# Fitting a minibinder to the helical face of YdfH

The binder covered a patch of the target built mostly from helices, where alanine, valine, leucine, isoleucine and methionine side chains formed a largely nonpolar surface. Beside it lay short strands and loops carrying several charged residues. The target was the putative HTH-type transcriptional regulator YdfH from the PVC group of bacteria, possibly just one domain of the full protein.

Target sequence: MTRIQSLRLRDQIVDRLREEIVCGKLSEGTPLRELPLAKRFDVSRGPIRDAILQLASEGLVEDRPNRGARVGRVWDESTRPAMVKVRRDIEVLALRQLMSQEHEIDLSPLRENLRHFELACRDEDLSAVVRLDMSFHRLLLTLSGHPALESVWLPLMGGMRLPYSRHESLMESHAEHQQIVSAIQDGQLRTALAALKANIQ

The binder, 87 residues long, met this surface with its first helix, the loop that followed it, and its third helix.

Starting design: SERESLARDIRIFVRAQRAGPDDEEGAESRLRGLEIFLAQNERKLRESRGTASPADRELRRILIAVLRRRIAVGRRDLAELRRRNRR

This is the structural model for those sequences.
């Protein structure tokens, strides 16, 4: 395995584990053991160890001396509202930066996300819906052109654990995200910000 | 520059998310470190008035807000740990 192939493999493992932590498939305190994970991903222990270190640097994993690595804590009910407010502030800043750019921004990644999001909702695939929801908001950060926003955002999301659903149907969540994209496309900053804030709960 | 200073402070924040010793002394040390880091960030926000872009200043305000919330959690955790150690 070349060094470049190893880095890509580590990144794929990190992305998969991150999604599982955020969507709740890997619960708080779950041990992240190298041998079982290496077997699961059909890789050597090196990429797994590197992925665990990366997740720890993002605040999603607690890697303690003599205790091993474990999935990090979820924000409790007394703390979560304050963390949701911080998430809102980060994403509002990102959206303002995105919509203030003088050149036209390619929104096709957001539209592609929404297409997959709709399919996941129709399939009632809650795990995929949570993953695509997270990806949508991460895309807003990426498109903002301000990479430091993602660095603050990622550790916050691990403890927040996106709720499976607060709606009668998963399609309501898709409709909320569609409203955000439509407002961006129409250049309507106030509408886009209001839709984004309402979506972040 | 302020942007470079902010990027360094965000990297420090990310590194500080890693867990350390769970004993009372370790928890106290981490909490003191967060309080010092918060004060440094508050000073940098004041000093950047009129010289840093509004977006960079807003991101530092967000970092300060996150630090304040982490400190509140840390104080709660330390109080809980002290209660357990008295038993």
């Amino acid at each position: 395995m070349t060094r470049i192939q190893s880095l890509r493999l580590r990144d794929q493992i990190v992305d998969r584990l991150r999604e599982e932590i955020v969507c709740g498939k890997l619960s708080e305190g779950t041990p992240l053991r190298e041998l079982p994970l290496a077997k699961r991903f059909d890789v050597s222990r090196g990429p797994i160890r590197d992925a665990i270190l990366q997740l720890a640097s993002e605040g999603l994993v607690e890697d303690r001396p003599n205790r091993g690595a474990r999935v990090g804590r979820v924000w409790d009910e007394s703390t979560r509202p304050a963390m949701v407010k911080v998430r809102r502030d980060i994403e509002v800043l990102a959206l303002r930066q995105l919509m203030s750019q003088e050149h036209e921004i390619d929104l096709s990644p957001l539209r592609e996300n929404l297409r997959h999001f709709e399919l996941a909702c129709r399939d009632e695939d809650l795990s995929a819906v949570v993953r695509l929801d997270m990806s949508f908001h991460r895309l807003l950060l990426t498109l903002s052109g301000h990479p430091a926003l993602e660095s603050v955002w990622l550790p916050l999301m691990g403890g927040m654990r996106l709720p499976y659903s607060r709606h009668e149907s998963l399609m309501e969540s898709h409709a909320e995200h569609q409203q955000i994209v439509s407002a961006i496309q129409d250049g309507q900053l106030r509408t886009a910000l209001a839709a984004l804030k309402a979506n972040i709960q | 520059s302020e942007r470079e200073s902010l990027a360094r402070d965000i990297r420090i924040f990310v590194r500080a998310q890693r867990a350390g010793p769970d004993d009372e002394e370790g928890a106290e040390s981490r909490l003191r470190g967060l309080e010092i880091f918060l004060a440094q960030n508050e000073r940098k926000l004041r000093e950047s008035r009129g010289t840093a872009s509004p977006a960079d200043r807003e991101l530092r305000r967000i970092l300060i807000a996150v630090l304040r919330r982490r400190i509140a959690v840390g104080r709660r955790d330390l109080a809980e740990l002290r209660r357990r150690n008295r038993r």

All structures and all changes in binding described here were predicted by computation, and none was checked by measurement. In each round, a script made one or two swaps in the template, meaning the best design so far, and the variant was compared with that template. Swaps always refer to binder residues.

## The first and third helices against the helical face

Round 1 combined Val14Ser and Leu59Arg, and owing to this pair the complex was predicted to weaken. In the template, Val14 on the first helix had rested against the target's Ser151, and Leu59 on the third helix against the target's Leu149. The variant could not be placed on the target with confidence, so its new contacts were unknown. Both swaps replaced a nonpolar side chain with a polar one, and burying a charge beside leucine is usually costly, but neither swap could be blamed alone. The starting design remained the template.

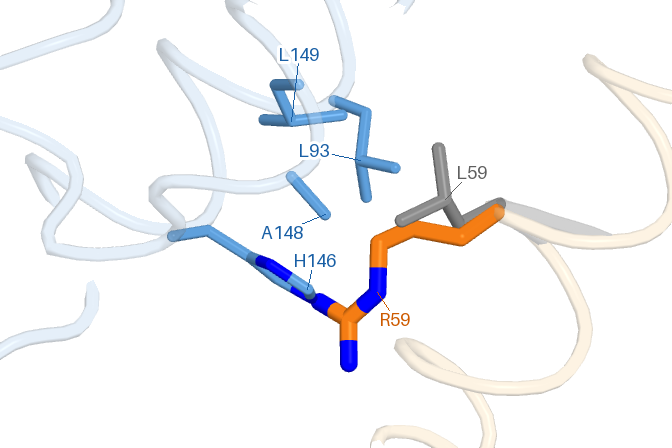
Leu59Arg, with the variant laid onto the earlier pose, showing the old side chain in gray, the new one in orange, and the target's Leu93, His146, Ala148 and Leu149 in blue. The close-ups each come from a single predicted structure, whose polar contacts are dashed; the text follows the consensus of the predictions, so the two can differ.

In round 2, the Val14Ala variant was compared with the template, and its predicted binding was judged about equivalent. Alanine only grazed the target's Ser151, where valine had packed against it. Elsewhere, the binder's Asp22 lost its salt bridge to the target's Arg64, and the binder's Arg70 came away from the target's Trp75. Valine's extra methyl groups apparently contributed little here. With nothing gained, the template kept Val14.

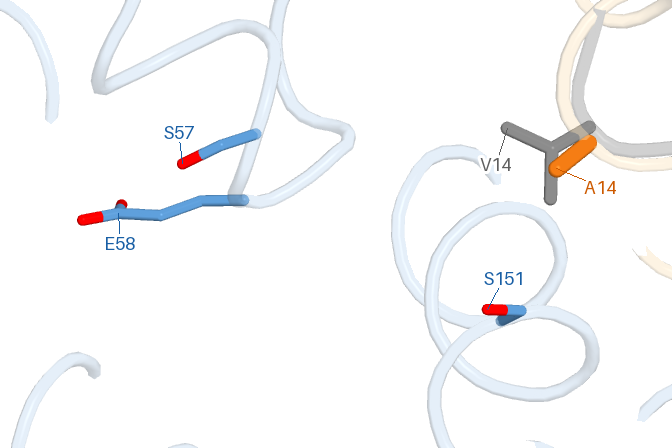
Val14Ala beside the target's Ser57, Glu58 and Ser151.

Glu58Gln, in round 3, was worth a look because it severely impaired predicted binding. The binder's Glu58, on the third helix, had lain against the target's Leu93, whereas the glutamine variant had no reliable bound position. Glutamine has nearly the same size and shape as glutamate, so the packing contact did not explain the loss. The negative charge may have mattered, either to the complex or to the binder's own fold. Glu58 stayed.

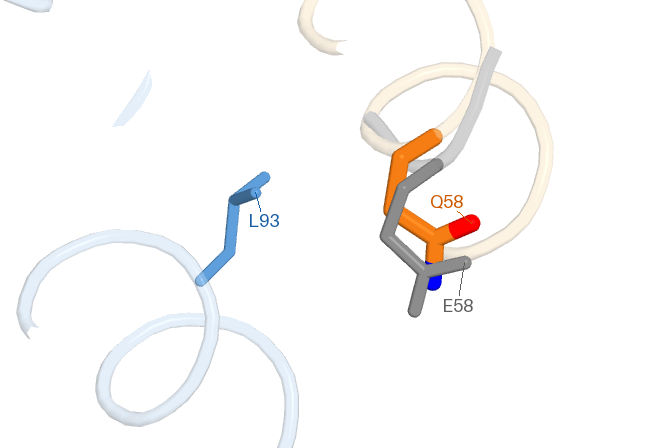
Glu58Gln next to the target's Leu93.

With Asp77Ser in place in round 4, predicted binding was weaker than for the template. Asp77, farther along the third helix, had formed a salt bridge with the target's Arg73. The modelling did not settle on a trustworthy complex for the variant. Serine is short and neutral and cannot supply a countercharge to arginine, so the missing ion pair was a plausible cause. The swap was dropped.

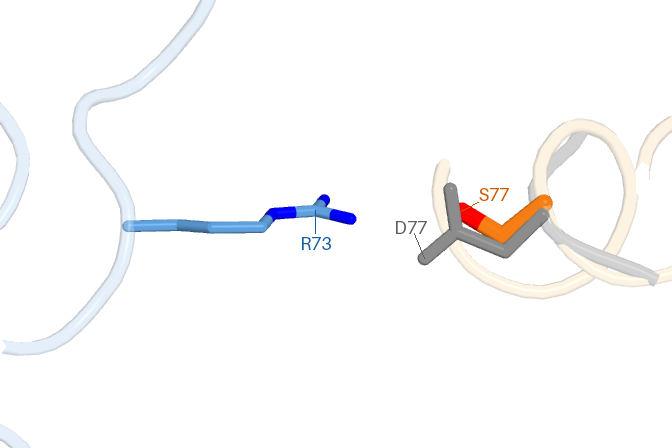
Asp77Ser near the target's Arg73, with the variant laid onto the earlier pose.

Round 5 examined Ile10Val, and the result was a large predicted gain over the template. Isoleucine at this first-helix position had packed against the target's Ala148 and Val152, and valine touched the same residues, so the contacts alone did not account for the gain. Valine keeps isoleucine's branched, nonpolar character with one carbon fewer, which may have let the helix sit more comfortably. The Val10 design became the template.

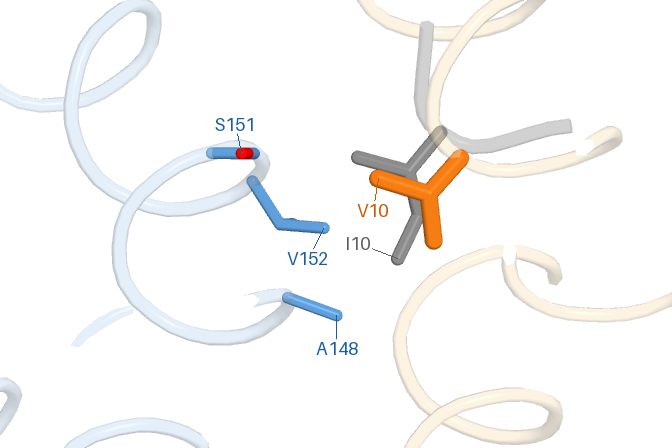
Ile10Val among the target's Ala148, Ser151 and Val152.

## The loop and the flanking helices

Round 6 paired Val14Tyr with Asp22Gln, and owing to these swaps the modelled complex weakened sharply. Val14 had touched the target's Ser151, while Asp22, in the binder's loop, had made salt bridges to the target's Arg64 and Arg67. No dependable arrangement emerged for the variant. A bulky ring might have crowded the helical contact, and a neutral amide would have given up the ion pairs. The round could not separate these explanations, and neither swap was kept.

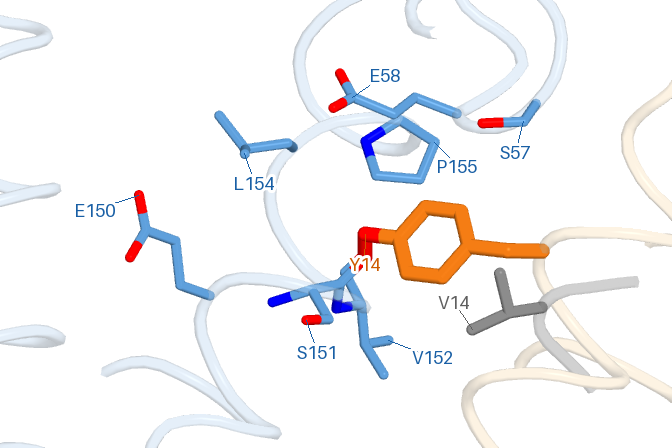
Val14Tyr near the target's Ser57, Glu58, Ser151, Val152 and Pro155.

The Val73Asn variant was set against the template in round 7, and its predicted binding was judged far worse. The binder's Val73, on the third helix, had by then come to pack against the target's Thr79. With asparagine, the binder's placement became uncertain. Threonine offers a methyl group that suits a small nonpolar neighbour, whereas an amide needs hydrogen-bond partners when buried. That mismatch may have caused the loss, and Val73 was retained.

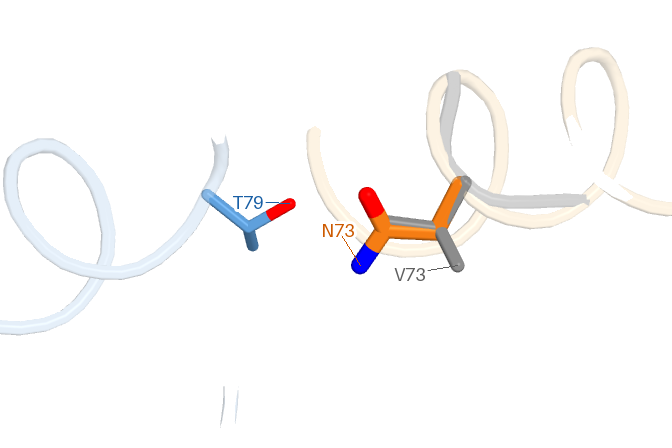
Val73Asn beside the target's Thr79, with the variant laid onto the earlier pose.

## Along the third helix and back to the first

Leu59Tyr deserved attention in round 8, because it greatly impaired predicted binding. In the template, Leu59 was tucked against the target's Ala148 and Leu149, but the tyrosine variant yielded no convincing complex. Tyrosine is longer than leucine, has a rigid ring and ends in a hydroxyl group. Its shape or its polar tip could have been a poor match for these aliphatic neighbours. The template was unchanged.

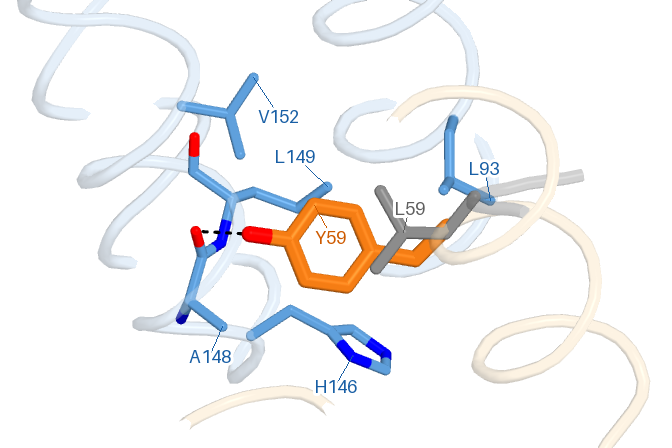
Leu59Tyr among the target's Leu93, His146, Ala148, Leu149 and Val152.

With Arg76Lys in round 9, predicted binding was about the same as for the template. The binder's Arg76 had formed a salt bridge with the target's Asp76 and hydrogen bonds with the target's Ser78 and Thr79. Lysine kept only the salt bridge. Meanwhile, the binder's Gln17 gained a contact with the target's Glu58, and the binder's Val73 lost its contact with the target's Thr79. A positive charge may have been sufficient here, although the shifts elsewhere could have masked a cost. Arg76 remained.

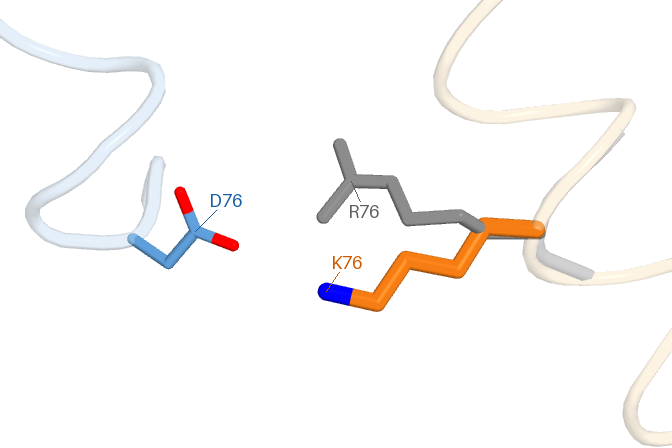
Arg76Lys opposite the target's Asp76, with the old binder laid onto the new pose.

Round 10 examined Leu59His, and the result was a large predicted loss relative to the template. Leucine's packing against the target's Ala148 and Leu149 again gave way to an uncertain pose. Histidine is smaller than tyrosine, so bulk alone seemed an incomplete explanation. Arginine, tyrosine and histidine all brought polar atoms and a flat group to this position, though arginine had come with a second swap. The site appeared to prefer a branched aliphatic side chain, and Leu59 stayed.

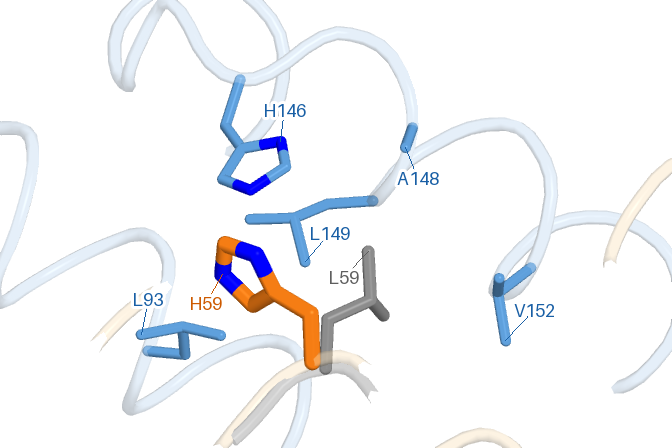
Leu59His, with the variant laid onto the earlier pose, among the target's Leu93, His146, Ala148, Leu149 and Val152.

Owing to Val14Leu in round 11, the complex was predicted to weaken greatly. Valine had sat against the target's Ser151, and with leucine the binder could no longer be reliably positioned. This swap preserved nonpolar character while extending the side chain's reach. Since alanine had been tolerated, limited room was the simplest inference. It also fitted the tyrosine result, although that round had included another swap. Leucine was not carried forward.

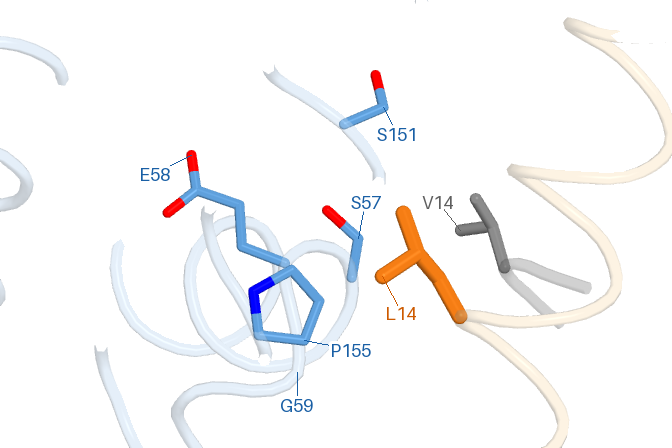
Val14Leu near the target's Ser57, Glu58, Gly59, Ser151 and Pro155.

In round 12, the Ile62Met variant was weighed against the template, and its predicted binding was judged much worse. The binder's Ile62 had packed against the target's Asp89 and Ile90, while the methionine variant had no well-defined place on the target. Methionine is similarly hydrophobic, but it is unbranched and more flexible. The loss suggested that the site depended on isoleucine's compact shape, and Ile62 was kept.

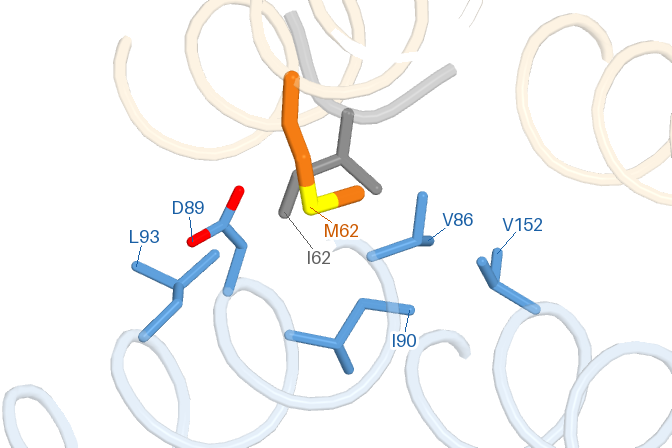
Ile62Met among the target's Val86, Asp89, Ile90, Leu93 and Val152.

Asp77Thr, in round 13, merited a look because it impaired predicted binding. Where aspartate had paired with the target's Arg73, threonine made no lasting contact with the target. The salt bridge from the binder's Asp22 to the target's Arg64 also disappeared. Serine and threonine had now both fallen short at position 77, supporting the inference that a hydroxyl could not replace the negative charge. Asp77 remained in the template.

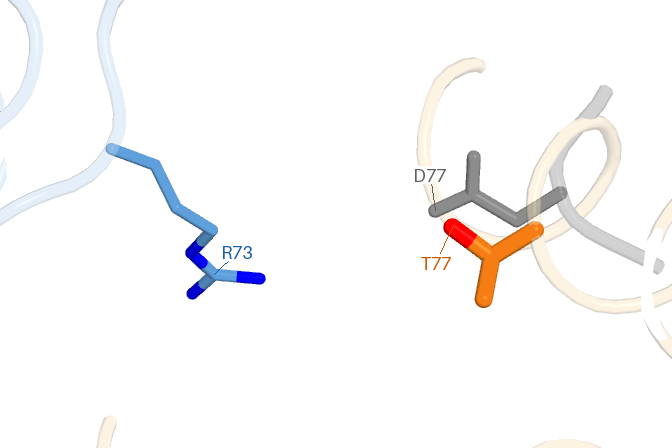
Asp77Thr opposite the target's Arg73.

## The middle of the third helix and the facing first helix

With Val66Leu and Arg69Ile together in round 14, predicted binding was much stronger than for the template. Val66 had touched the target's Val86 and Leu156, while leucine in this model packed only against Val86. Ile69 met the same target residues as arginine had, Ala82 and Met83. Elsewhere, the binder's Phe13 lost contact with the target's Val152.

The gain therefore did not come with a wider set of contacts. Isoleucine may have suited its nonpolar neighbours better than a charged side chain, and leucine generally favors a helix more than valine does. Neither swap was tried alone, so the credit belonged to the pair. Both entered the template.

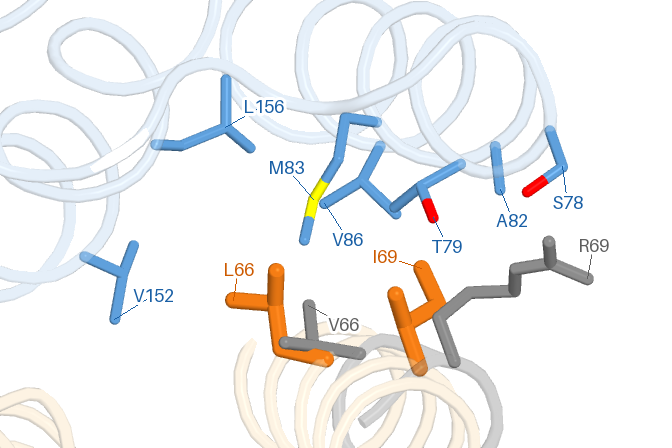
Val66Leu and Arg69Ile against the target's Thr79, Ala82, Met83, Val86 and Leu156.

Round 15 examined Arg70Tyr, and the result was a predicted gain over the template. The binder's Arg70 had touched the target's Trp75 in the starting design but by now had no stable partner. Tyrosine packed against both Trp75 and Met83 of the target. Aromatic rings sit well against tryptophan and methionine, which probably helped.

The binder's loop contacts changed too. Gln17 gained packing against the target's Gly59, and Arg18 gained packing and a salt bridge with the target's Glu62, while Asp22 lost its bridge to the target's Arg64. Tyr70 was carried forward.

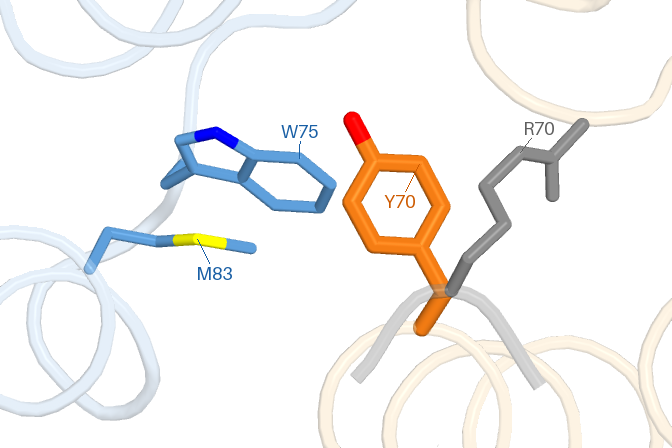
Arg70Tyr against the target's Trp75 and Met83.

Owing to Val10Phe in round 16, the modelled complex weakened. Valine in this template touched the target's Ser151 and Val152, whereas phenylalanine touched Ala148 and Val152. On the third helix, Leu59 gained contact with the target's Leu93, and Leu66 with the target's Val152. In the loop, however, Gln17 lost its packing against the target's Gly59 and Pro155, and Arg18 lost its packing against the target's Glu62. The larger ring may have shifted the binder at the loop's expense, consistent with valine also outperforming isoleucine. Val10 stayed.

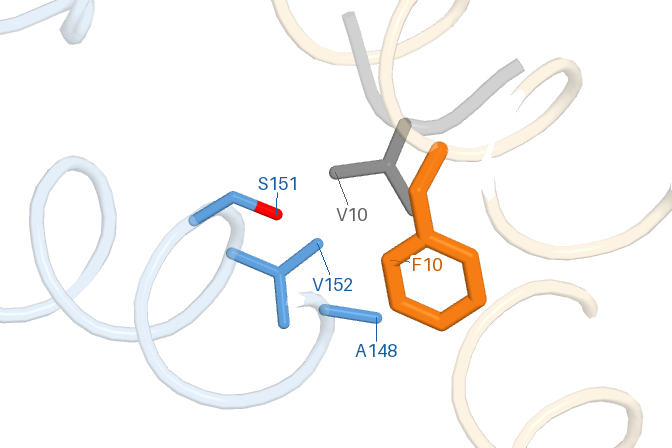
Val10Phe beside the target's Ala148, Ser151 and Val152.

## The whole interface

The best design was the one from round 15, carrying Ile10Val, Val66Leu, Arg69Ile and Arg70Tyr. It was predicted to bind far better than the starting design, and its interface was modelled with confidence.

Final design: SERESLARDVRIFVRAQRAGPDDEEGAESRLRGLEIFLAQNERKLRESRGTASPADRELRRILIALLRIYIAVGRRDLAELRRRNRR

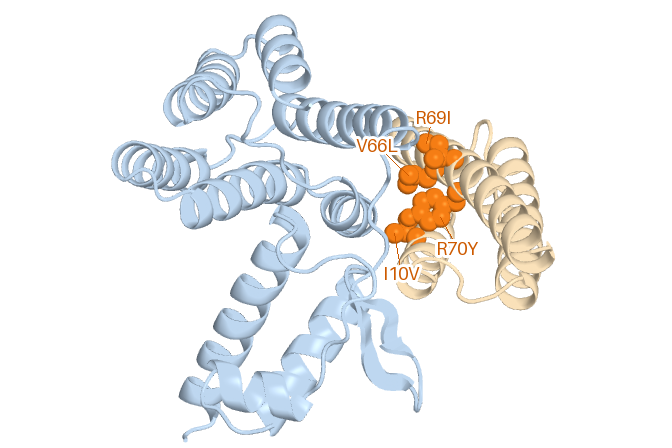
The whole final complex, with the target in pale blue, the binder in pale orange, and the side chains that differ from the start as orange spheres.

The predictions favored a nonpolar stripe along the binder's third helix. Leu59 covered the target's Ala148 and Leu149, and Ile62 met the target's Asp89 and Ile90. Leu66 and Ile69, supported only as a pair, lay over the target's Ala82, Met83 and Val86. An aromatic side chain at binder position 70 and valine at 73 extended the stripe to the target's Trp75 and Thr79. On the first helix, small nonpolar side chains were preferred near the target's Ser151 and Val152: valine at 10, and valine or alanine at 14.

Around this stripe, the predictions favored aspartate at binder position 77 opposite the target's Arg73, and glutamate at 58 for reasons the contacts left unclear. Position 76 accepted either arginine or lysine. The loop's Arg18 and Asp22 made salt bridges in the final model, but their individual value was not established. The changes to avoid, according to these predictions, were added bulk at 10 or 14, polar or aromatic replacements at 59, methionine at 62, asparagine at 73, and removal of the negative charge at 58 or 77.